Engineer: The target is nuclear transport factor 2 from a gastropod: MNPNFDTIGKQFVEQYYSVFDQKEIRGQVAIMYHPTDALLTFEGQQFQGVDAIAEKMKTIPLDNMMRQITTIDCQPTMDGGVLVNVIGQLKNSAENDKPLGFSQTFVLKPANNSFFIFHDIFRLVIHNM

The starting design is a 63-residue minibinder: SFKFFALAAFKDPELLAAFTKWMFANEDEEFESDEEFLDKAFEFLKKQGFSEEKIKELLEAAQ

Predicted structure:
């Protein structure tokens, strides 16, 4: 197991959202995904490989969205990878709506002396109590 | 160590995509050192027609 899992996972999350939240370069997060084996599950729909994932990302409506990360939890995997779980909130700054909670889970695996996304699960928390 | 995650912000998407494609096409290759890996990447990208100055910027950002 990788002893640097916590540093790797947190640095990854910082860079991922830094790029994803900039509309002009959002599509460049695609390079973080393994080109054939990466699987994105976005609100229950599955997209495999960089081409399908990049195409899905073009459709995500994040204009004026603000992200606030609540916590990042990381675990080393048995195969030298990093499991990353992110909990936070998203708010449309142009609207007076309540923030929506979100959860995003990544599994990073070593390749080419770095780490790449092999699993990505994104969910909005939409239950109102 | 290779800092690939920082490359996602690199301001030349065509060069970045070409490097990424080459890197995964060669993911099973064993390189003797990081220097050899970077030298091979440089030669490939130069052969694709990218400017040497831009290639150096990319590979410096990856280190």
């Amino acid at each position: 197991m990788n002893p640097n899992f916590d540093t790797i996972g947190k640095q990854f999350v910082e860079q991922y959202y830094s790029v994803f939240d900039q509309k002009e370069i959002r599509g460049q997060v695609a390079i973080m995904y393994h080109p054939t084996d990466a699987l994105l599950t976005f609100e229950g729909q599955q997209f495999q490989g960089v081409d399908a994932i990049a195409e899905k990302m073009k459709t995500i409506p994040l204009d004026n969205m603000m992200r606030q990360i609540t916590t990042i939890d990381c675990q080393p995997t048995m195969d030298g990878g990093v499991l990353v779980n992110v909990i936070g909130q998203l708010k449309n700054s142009a609207e007076n709506d309540k923030p929506l909670g979100f959860s995003q889970t990544f599994v990073l695996k070593p390749a080419n002396n770095s780490f790449f996304i092999f699993h990505d699960i994104f969910r909005l928390v939409i239950h109102n109590m | 160590s290779f800092k690939f995650f920082a490359l996602a912000a690199f301001k030349d998407p065509e060069l970045l995509a070409a490097f990424t494609k080459w890197m995964f096409a060669n993911e099973d290759e064993e390189f003797e050192s990081d220097e050899e890996f970077l030298d091979k990447a440089f030669e490939f990208l130069k052969k694709q027609g990218f400017s040497e100055e831009k290639i150096k910027e990319l590979l410096e950002a990856a280190q």

How does it sit on the target?

Analyst: All structures and binding outcomes here are computed predictions, not measurements. Binder Phe2 lies against target Asn113 and Ser114. In the binder's first helix, Phe4 meets target Ile31 and Phe116, Phe5 meets target Gln11 and Gln15, and Ala8 nestles among target Val19, Ile31 and Met32. The backbones of binder Ala8 and Phe10 hydrogen-bond to target Gln28.

From the second helix, Leu16 reaches target Ile31, Met23 meets target Asn112 and Phe116, and Phe24 covers target His34, Pro35 and Phe116. Binder Glu27 hydrogen-bonds to target His34.

Engineer: Is the effect of the binder mutation Lys3→Asn on affinity positive, negative, or null?

Analyst: Positive, as predicted, so this variant becomes the current lead. Neither side chain at this loop position holds a target contact. However, neighboring Phe2 gains backbone hydrogen bonds with target Asn113 and Ser114, while binder Phe4 leaves target Ile31. Asparagine may help indirectly, by shaping the loop.

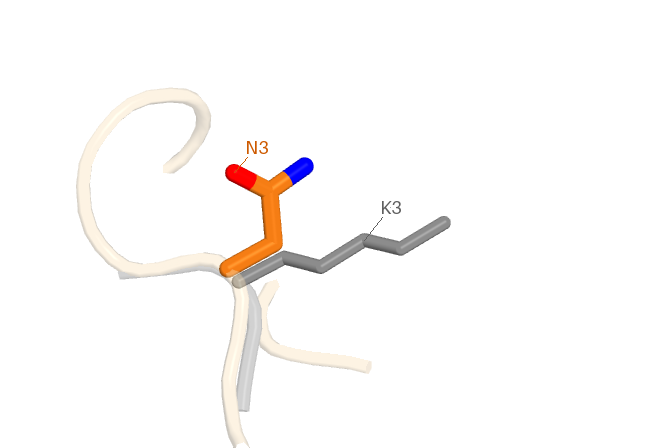
Lys3→Asn, with the old side chain gray and the new one orange; target residues, blue in close-ups, are too distant to appear. Only one of the repeated predictions is pictured each time, with dashes for its possible hydrogen bonds; the text follows the consensus of the predictions, so the two can differ.

Engineer: Any binding penalty from Phe10→Trp + Leu16→Asp?

Analyst: Yes, a large predicted penalty. In the lead, Phe10 bonds through its backbone to target Gln28, and Leu16 rests against target Ile31. The variant cannot be placed reliably. A charge beside that nonpolar isoleucine could be costly, as could the larger ring.

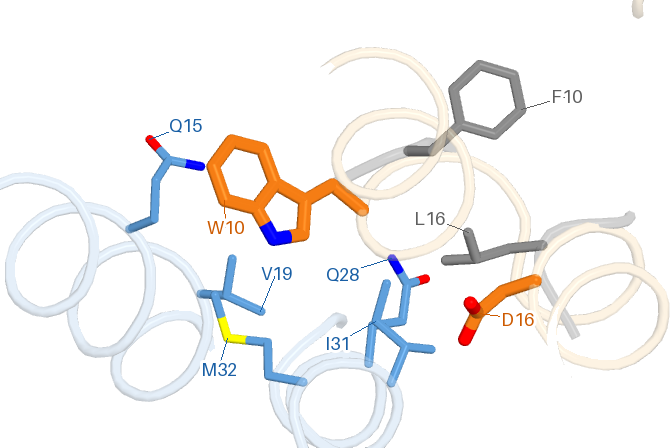
Phe10→Trp + Leu16→Asp laid onto the earlier pose, near target Val19, Gln28 and Ile31.

Engineer: Can you tell me whether Ala9→Arg improves or worsens binding?

Analyst: It worsens predicted binding. Ala9, in the first helix, only grazes target Val19, Ile25 and Gln28. With arginine the binding arrangement is uncertain; a long, charged side chain probably suits this partly hydrophobic patch poorly.

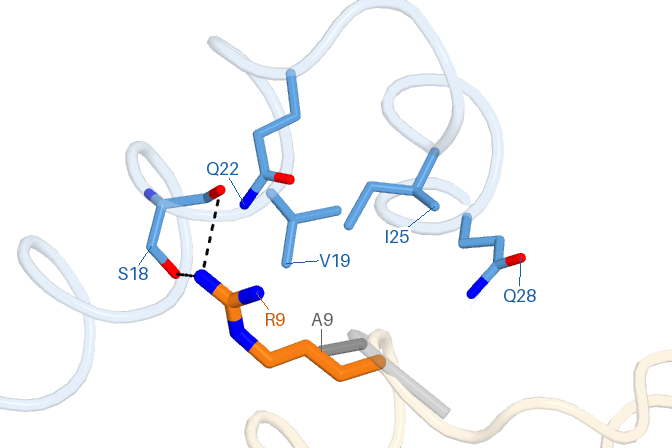
Ala9→Arg beside target Val19, Ile25 and Gln28.

Engineer: What's the binding verdict on Phe2→Tyr + Phe24→Tyr?

Analyst: Unfavorable: weaker modelled binding. The lead holds Phe2 against target Asn113, and Phe24 against target His34, Pro35 and Phe116, but the variant has no dependable placement. Each added hydroxyl needs room and a hydrogen-bond partner, which either site might lack.

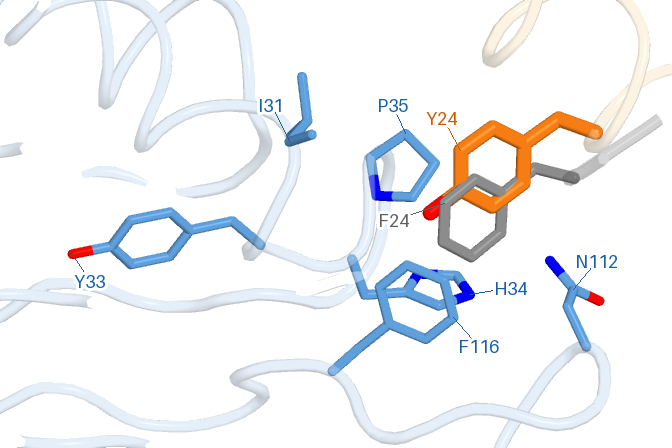
Phe24→Tyr with target His34, Pro35 and Phe116.

Engineer: Is Phe4→Asn + Met23→Tyr positive, negative, or null for affinity?

Analyst: Strongly negative in the prediction. Both original residues touch target Phe116, with Phe4 also meeting target Ser114 and Met23 target Asn112. The new contacts are unresolved. Asparagine gives up a broad nonpolar face and tyrosine replaces a flexible chain with a rigid ring; either could hurt.

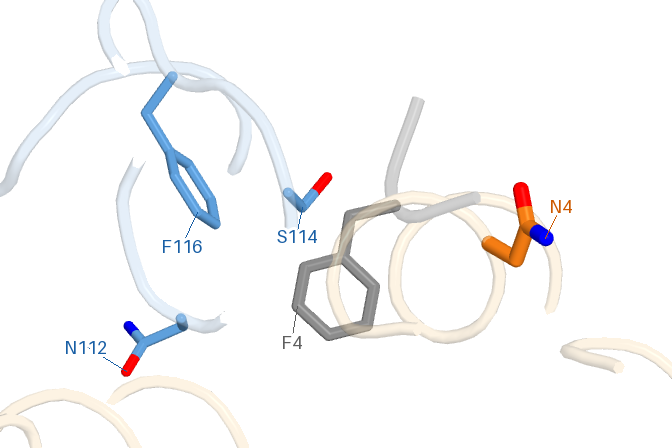
Phe4→Asn laid onto the earlier pose, beside target Asn112, Ser114 and Phe116.

Engineer: Any binding penalty from Ser1→Met + Leu16→Ala + Met23→Ala?

Analyst: None; it's a large predicted bonus, and all three mutations enter the current lead. Where Ser1 only brushes target Asn113, methionine lies along target Asn113, Ser114 and Phe115. The second helix gives up packing: Ala16 just skims target Ile31, and Ala23 target Asn112.

Elsewhere, binder Phe4 gains target Asn112, binder Phe5 leaves target Gln15 and gains Phe116, and binder Pro13 meets target Gln28. The hydrogen bonds from binder Phe10 and Glu27 disappear. Smaller side chains may let the binder reseat while methionine extends the interface, but no single mutation can take the credit.

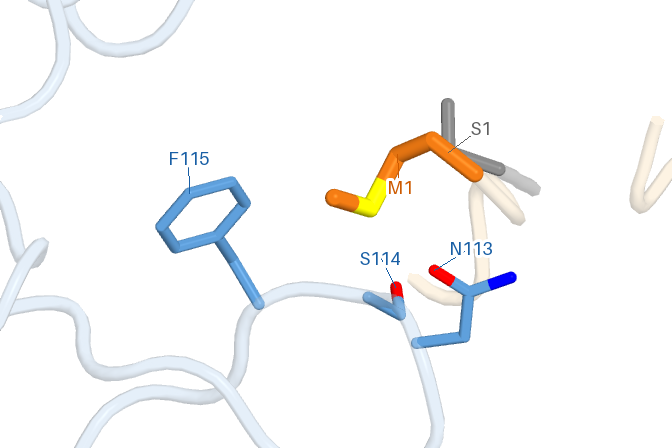
Ser1→Met alongside target Asn113, Ser114 and Phe115.

Engineer: Does Phe4→Met + Glu29→Val + Lys54→Asp improve or worsen binding?

Analyst: It greatly worsens computed binding. Met4 keeps the backbone hydrogen bond to target Ser114 and contact with Ser114 and Phe116, but loses target Asn112. Binder Thr20 also loses target Phe116, and binder Phe24 loses target Ala111. The missing ring is a plausible cause, although positions 29 and 54, with no lasting target contact before or after, could affect the fold.

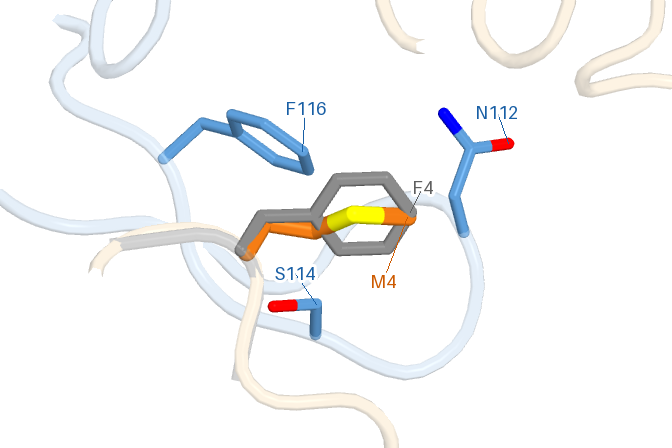
Phe4→Met near target Asn112, Ser114 and Phe116.

Engineer: What's the verdict on Ala23→Phe?

Analyst: Unfavorable: much weaker predicted binding. The ring presses against target Asn112 and Phe116, where alanine hardly reaches the former, and binder Thr20 gains target Ile31. But binder Phe2 loses its packing with target Asn113, and binder Phe4 loses target Asn112 and its hydrogen bond to target Ser114. Bulk here seems to displace more valuable contacts.

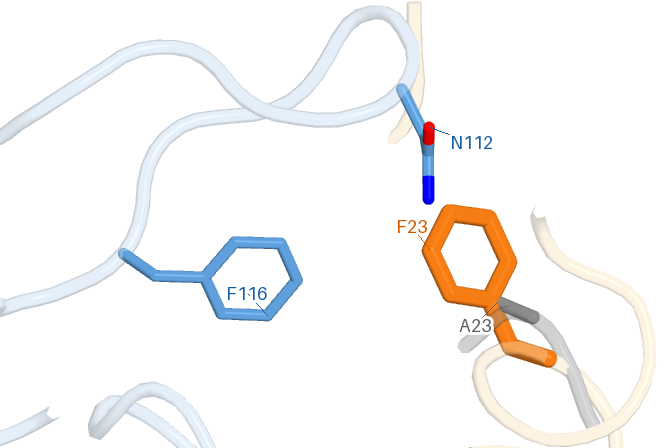
Ala23→Phe next to target Asn112 and Phe116.

Engineer: Is the effect of Ala16→Ile positive, negative, or null?

Analyst: Sharply negative for predicted affinity. Alanine lightly touches target Ile31, while with isoleucine no clear binding mode emerges. Although both partners are nonpolar, a side chain branching so near the backbone may not fit.

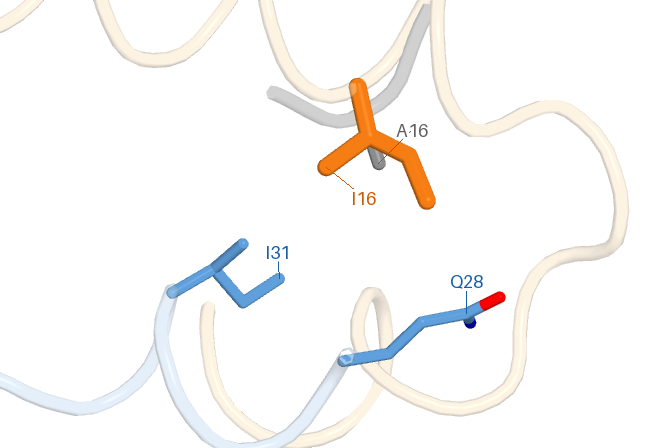
Ala16→Ile with target Gln28 and Ile31.

Engineer: Any penalty from Phe2→Thr + Ala9→Val + Phe24→Gln?

Analyst: Yes, a heavy one is predicted, and the placement becomes unreliable. The variant removes the rings lying against target Asn113 and against target His34, Pro35, Ala111 and Phe116, and adds bulk near target Val19 and Gln28. Lost aromatic packing is a reasonable suspect, though crowding could contribute.

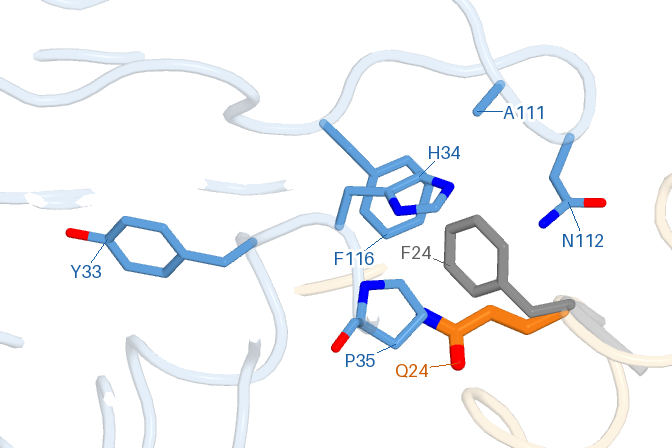
Phe24→Gln laid onto the earlier pose, by target His34, Pro35, Ala111 and Phe116.

Engineer: Can you tell me whether Met1→Tyr + Phe2→Ser + Ala17→Tyr improves or worsens binding?

Analyst: It worsens modelled binding severely. The lead's first two residues follow target Asn113 through Phe115, and its Ala17 grazes target Ile31. The variant's contacts are uncertain. Serine can still make backbone hydrogen bonds but offers little packing surface, and either tyrosine might be too bulky.

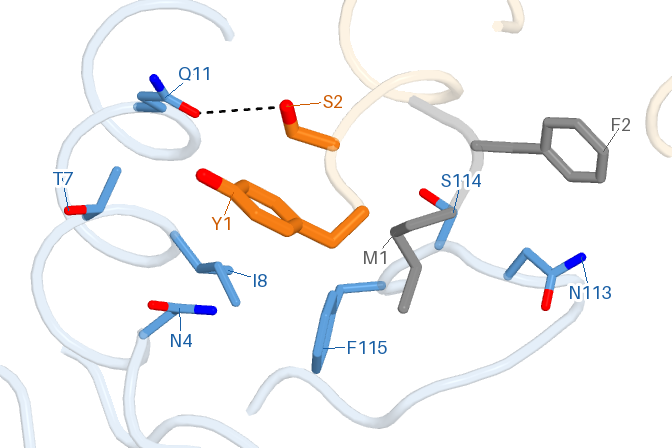
Met1→Tyr + Phe2→Ser near target Ile8, Asn113, Ser114 and Phe115.

Engineer: What's the binding verdict on Phe2→Asn + Phe5→Ile + Phe24→Tyr?

Analyst: Unfavorable: far weaker expected binding, with no trustworthy pose. In the lead, Phe5 occupies a hydrophobic pocket of target Phe12, Met32, Leu108, Phe115 and Phe116, which the shorter isoleucine may fill poorly. The rings against target Asn113 and Pro35 change too, so the blame cannot be assigned.

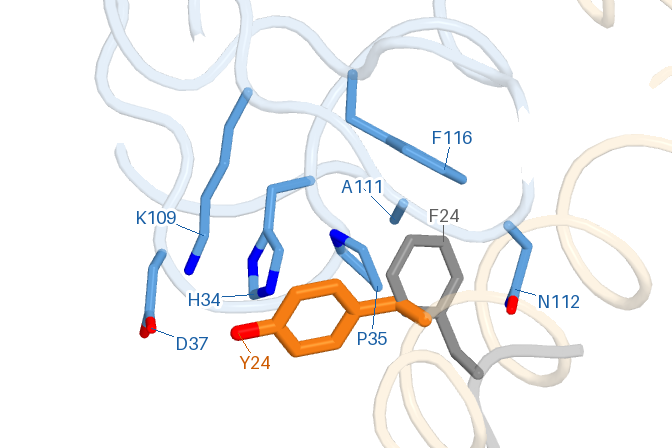
Phe24→Tyr among target His34, Pro35, Ala111 and Phe116.

Engineer: Is Asn3→Arg positive, negative, or null for affinity?

Analyst: Negative, by prediction. Asparagine brushes target Ser114, whereas arginine holds no contact. Binder Phe4 loses its backbone hydrogen bond to target Ser114, and binder Asp34 its hydrogen bond to target Asn113. Since lysine also trails asparagine, long, positive side chains may unsettle this loop.

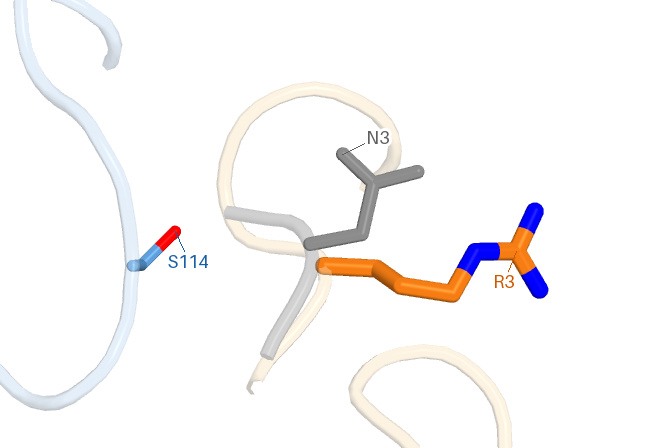
Asn3→Arg beside target Ser114.

Engineer: Any binding penalty from Phe2→Asn + Ala6→Thr?

Analyst: Yes, a large computed penalty, and the new contacts cannot be read. Asparagine removes the ring lying against target Asn113. Ala6 scarcely reaches target Gln15, but threonine is less favorable in a helix, so either mutation could be responsible.

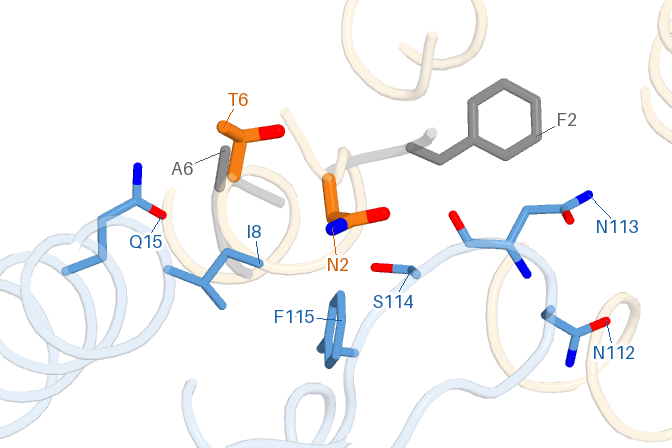
Phe2→Asn + Ala6→Thr with target Gln15, Asn113 and Ser114.

Engineer: Does Thr20→Val + Ala62→Val improve or worsen binding?

Analyst: It improves predicted binding, and both mutations join the current lead. Thr20, in the second helix, touches target Phe116; valine keeps that contact and adds target Ile31, which binder Leu7 now meets too. Swapping a hydroxyl for a methyl at nearly the same size plausibly suits this nonpolar patch. Position 62 has no stable target contact either way, though its contribution is not separated.

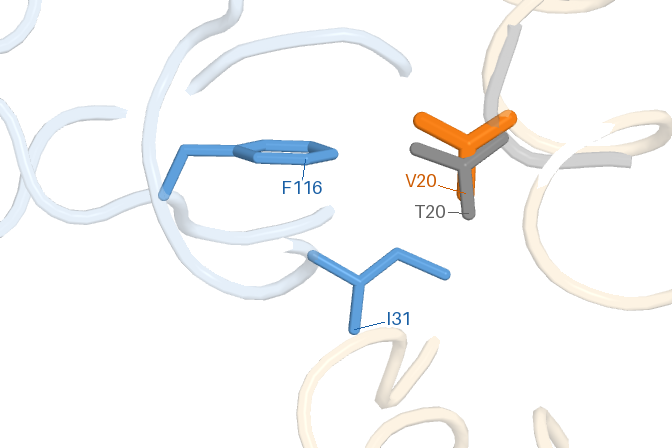
Thr20→Val beside target Ile31 and Phe116.

Engineer: What's the verdict on Phe10→Ser + Val20→Trp + Phe24→Thr?

Analyst: Unfavorable: much weaker computed binding, with no settled placement. The lead's Phe10 only skims target Gln28. Tryptophan may overfill valine's space by target Ile31 and Phe116, while threonine probably cannot span target His34, Pro35, Ala111 and Phe116 as the ring does.

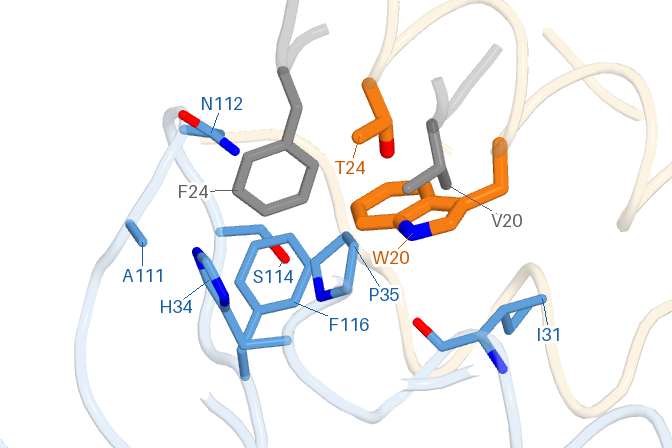
Val20→Trp + Phe24→Thr near target Ile31, His34, Pro35 and Phe116.

Engineer: Is the effect of Met1→Pro + Ala17→Lys positive, negative, or null?

Analyst: About null for predicted affinity, so the lead stays. Proline keeps only a glancing contact with target Asn113, giving up methionine's reach to Ser114 and Phe115. Lys17, like alanine, grazes target Ile31. Methionine's packing thus looks dispensable, unless lysine compensates in a way the contacts don't show.

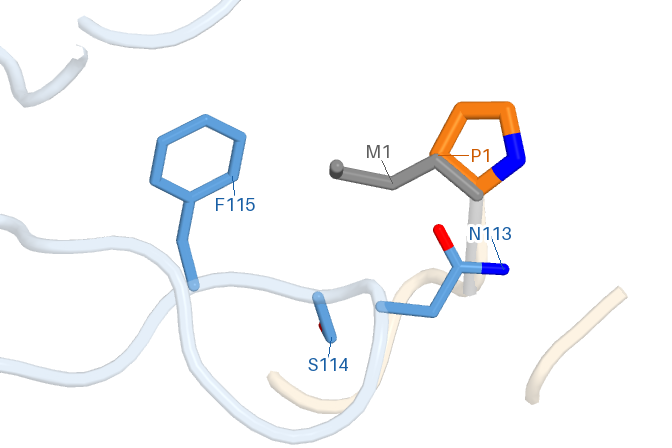
Met1→Pro alongside target Asn113, Ser114 and Phe115.

Engineer: Any penalty from Phe4→Glu + Leu7→Trp + Ala23→Gln?

Analyst: Yes, a severe predicted one, and the pose is unresolved. Glutamate puts a charge where a ring meets target Asn112, Ser114 and Phe116. Tryptophan enlarges the side chain against target Ile31, and glutamine the one near target Asn112. Both charge burial and crowding are plausible costs.

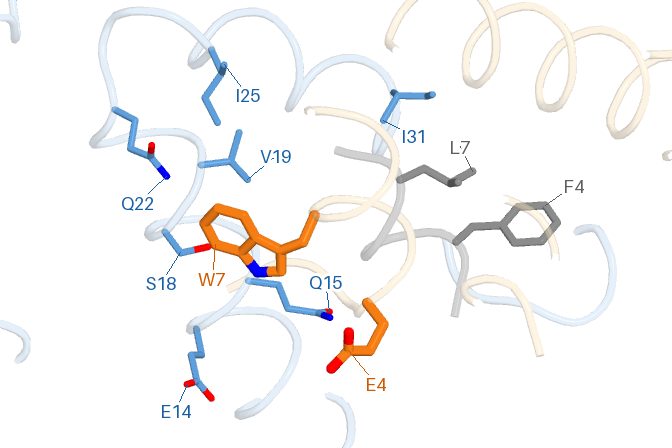
Phe4→Glu + Leu7→Trp laid onto the earlier pose, with target Gln15, Val19 and Ile31.

Engineer: Does Met1→Pro + Phe4→Met + Phe24→His improve or worsen binding?

Analyst: It greatly worsens expected binding, leaving the contacts uncertain. The lead's Phe4 and Phe24 both lie against target Phe116; methionine lacks the flat ring, and histidine is smaller and more polar. Since Pro1 is tolerated alongside Lys17, these two are the likelier causes.

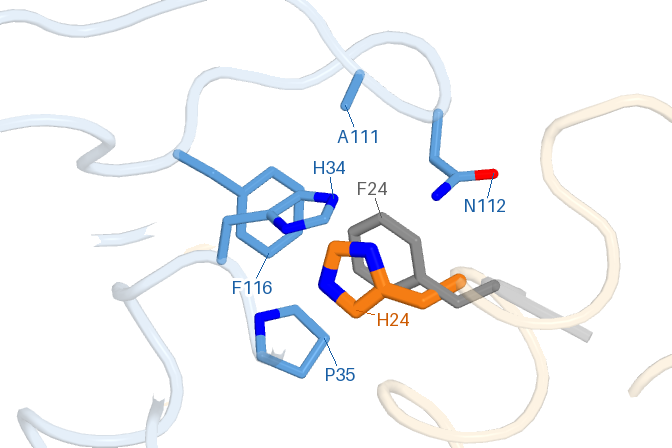
Phe24→His by target His34, Pro35, Ala111 and Phe116.

Engineer: Which design comes out best overall?

Analyst: The one carrying Ser1→Met + Lys3→Asn + Leu16→Ala + Thr20→Val + Met23→Ala + Ala62→Val. It is predicted to bind far better than the start, with a confidently modelled interface: MFNFFALAAFKDPELAAAFVKWAFANEDEEFESDEEFLDKAFEFLKKQGFSEEKIKELLEAVQ

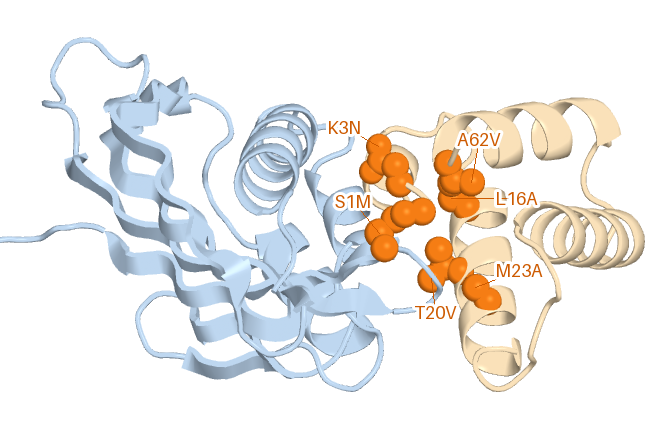
The final complex, with the target pale blue, the binder pale orange and side chains that differ from the start as orange spheres.

Engineer: What does this target want from a binder?

Analyst: The predictions favor phenylalanines around target Phe116. Binder Phe4 also covers target Asn112 and Ser114, binder Phe5 fills the pocket by target Phe12 and Met32, and binder Phe24 spans to target His34 and Pro35. Binder Phe2 adds a ring against target Asn113 and backbone hydrogen bonds along that edge, apparently helped by asparagine at binder position 3. Every variant replacing any of these rings fares worse, though always with several mutations at once.

Around them, the predictions favor modest nonpolar side chains on the binder: alanine at 9, 16 and 23, and probably valine at 20, which joins Leu7 against target Ile31. They argue against arginine at 3 or 9, polar replacements for the rings, and added bulk at 16 or 23, where a new local contact can cost others across the interface.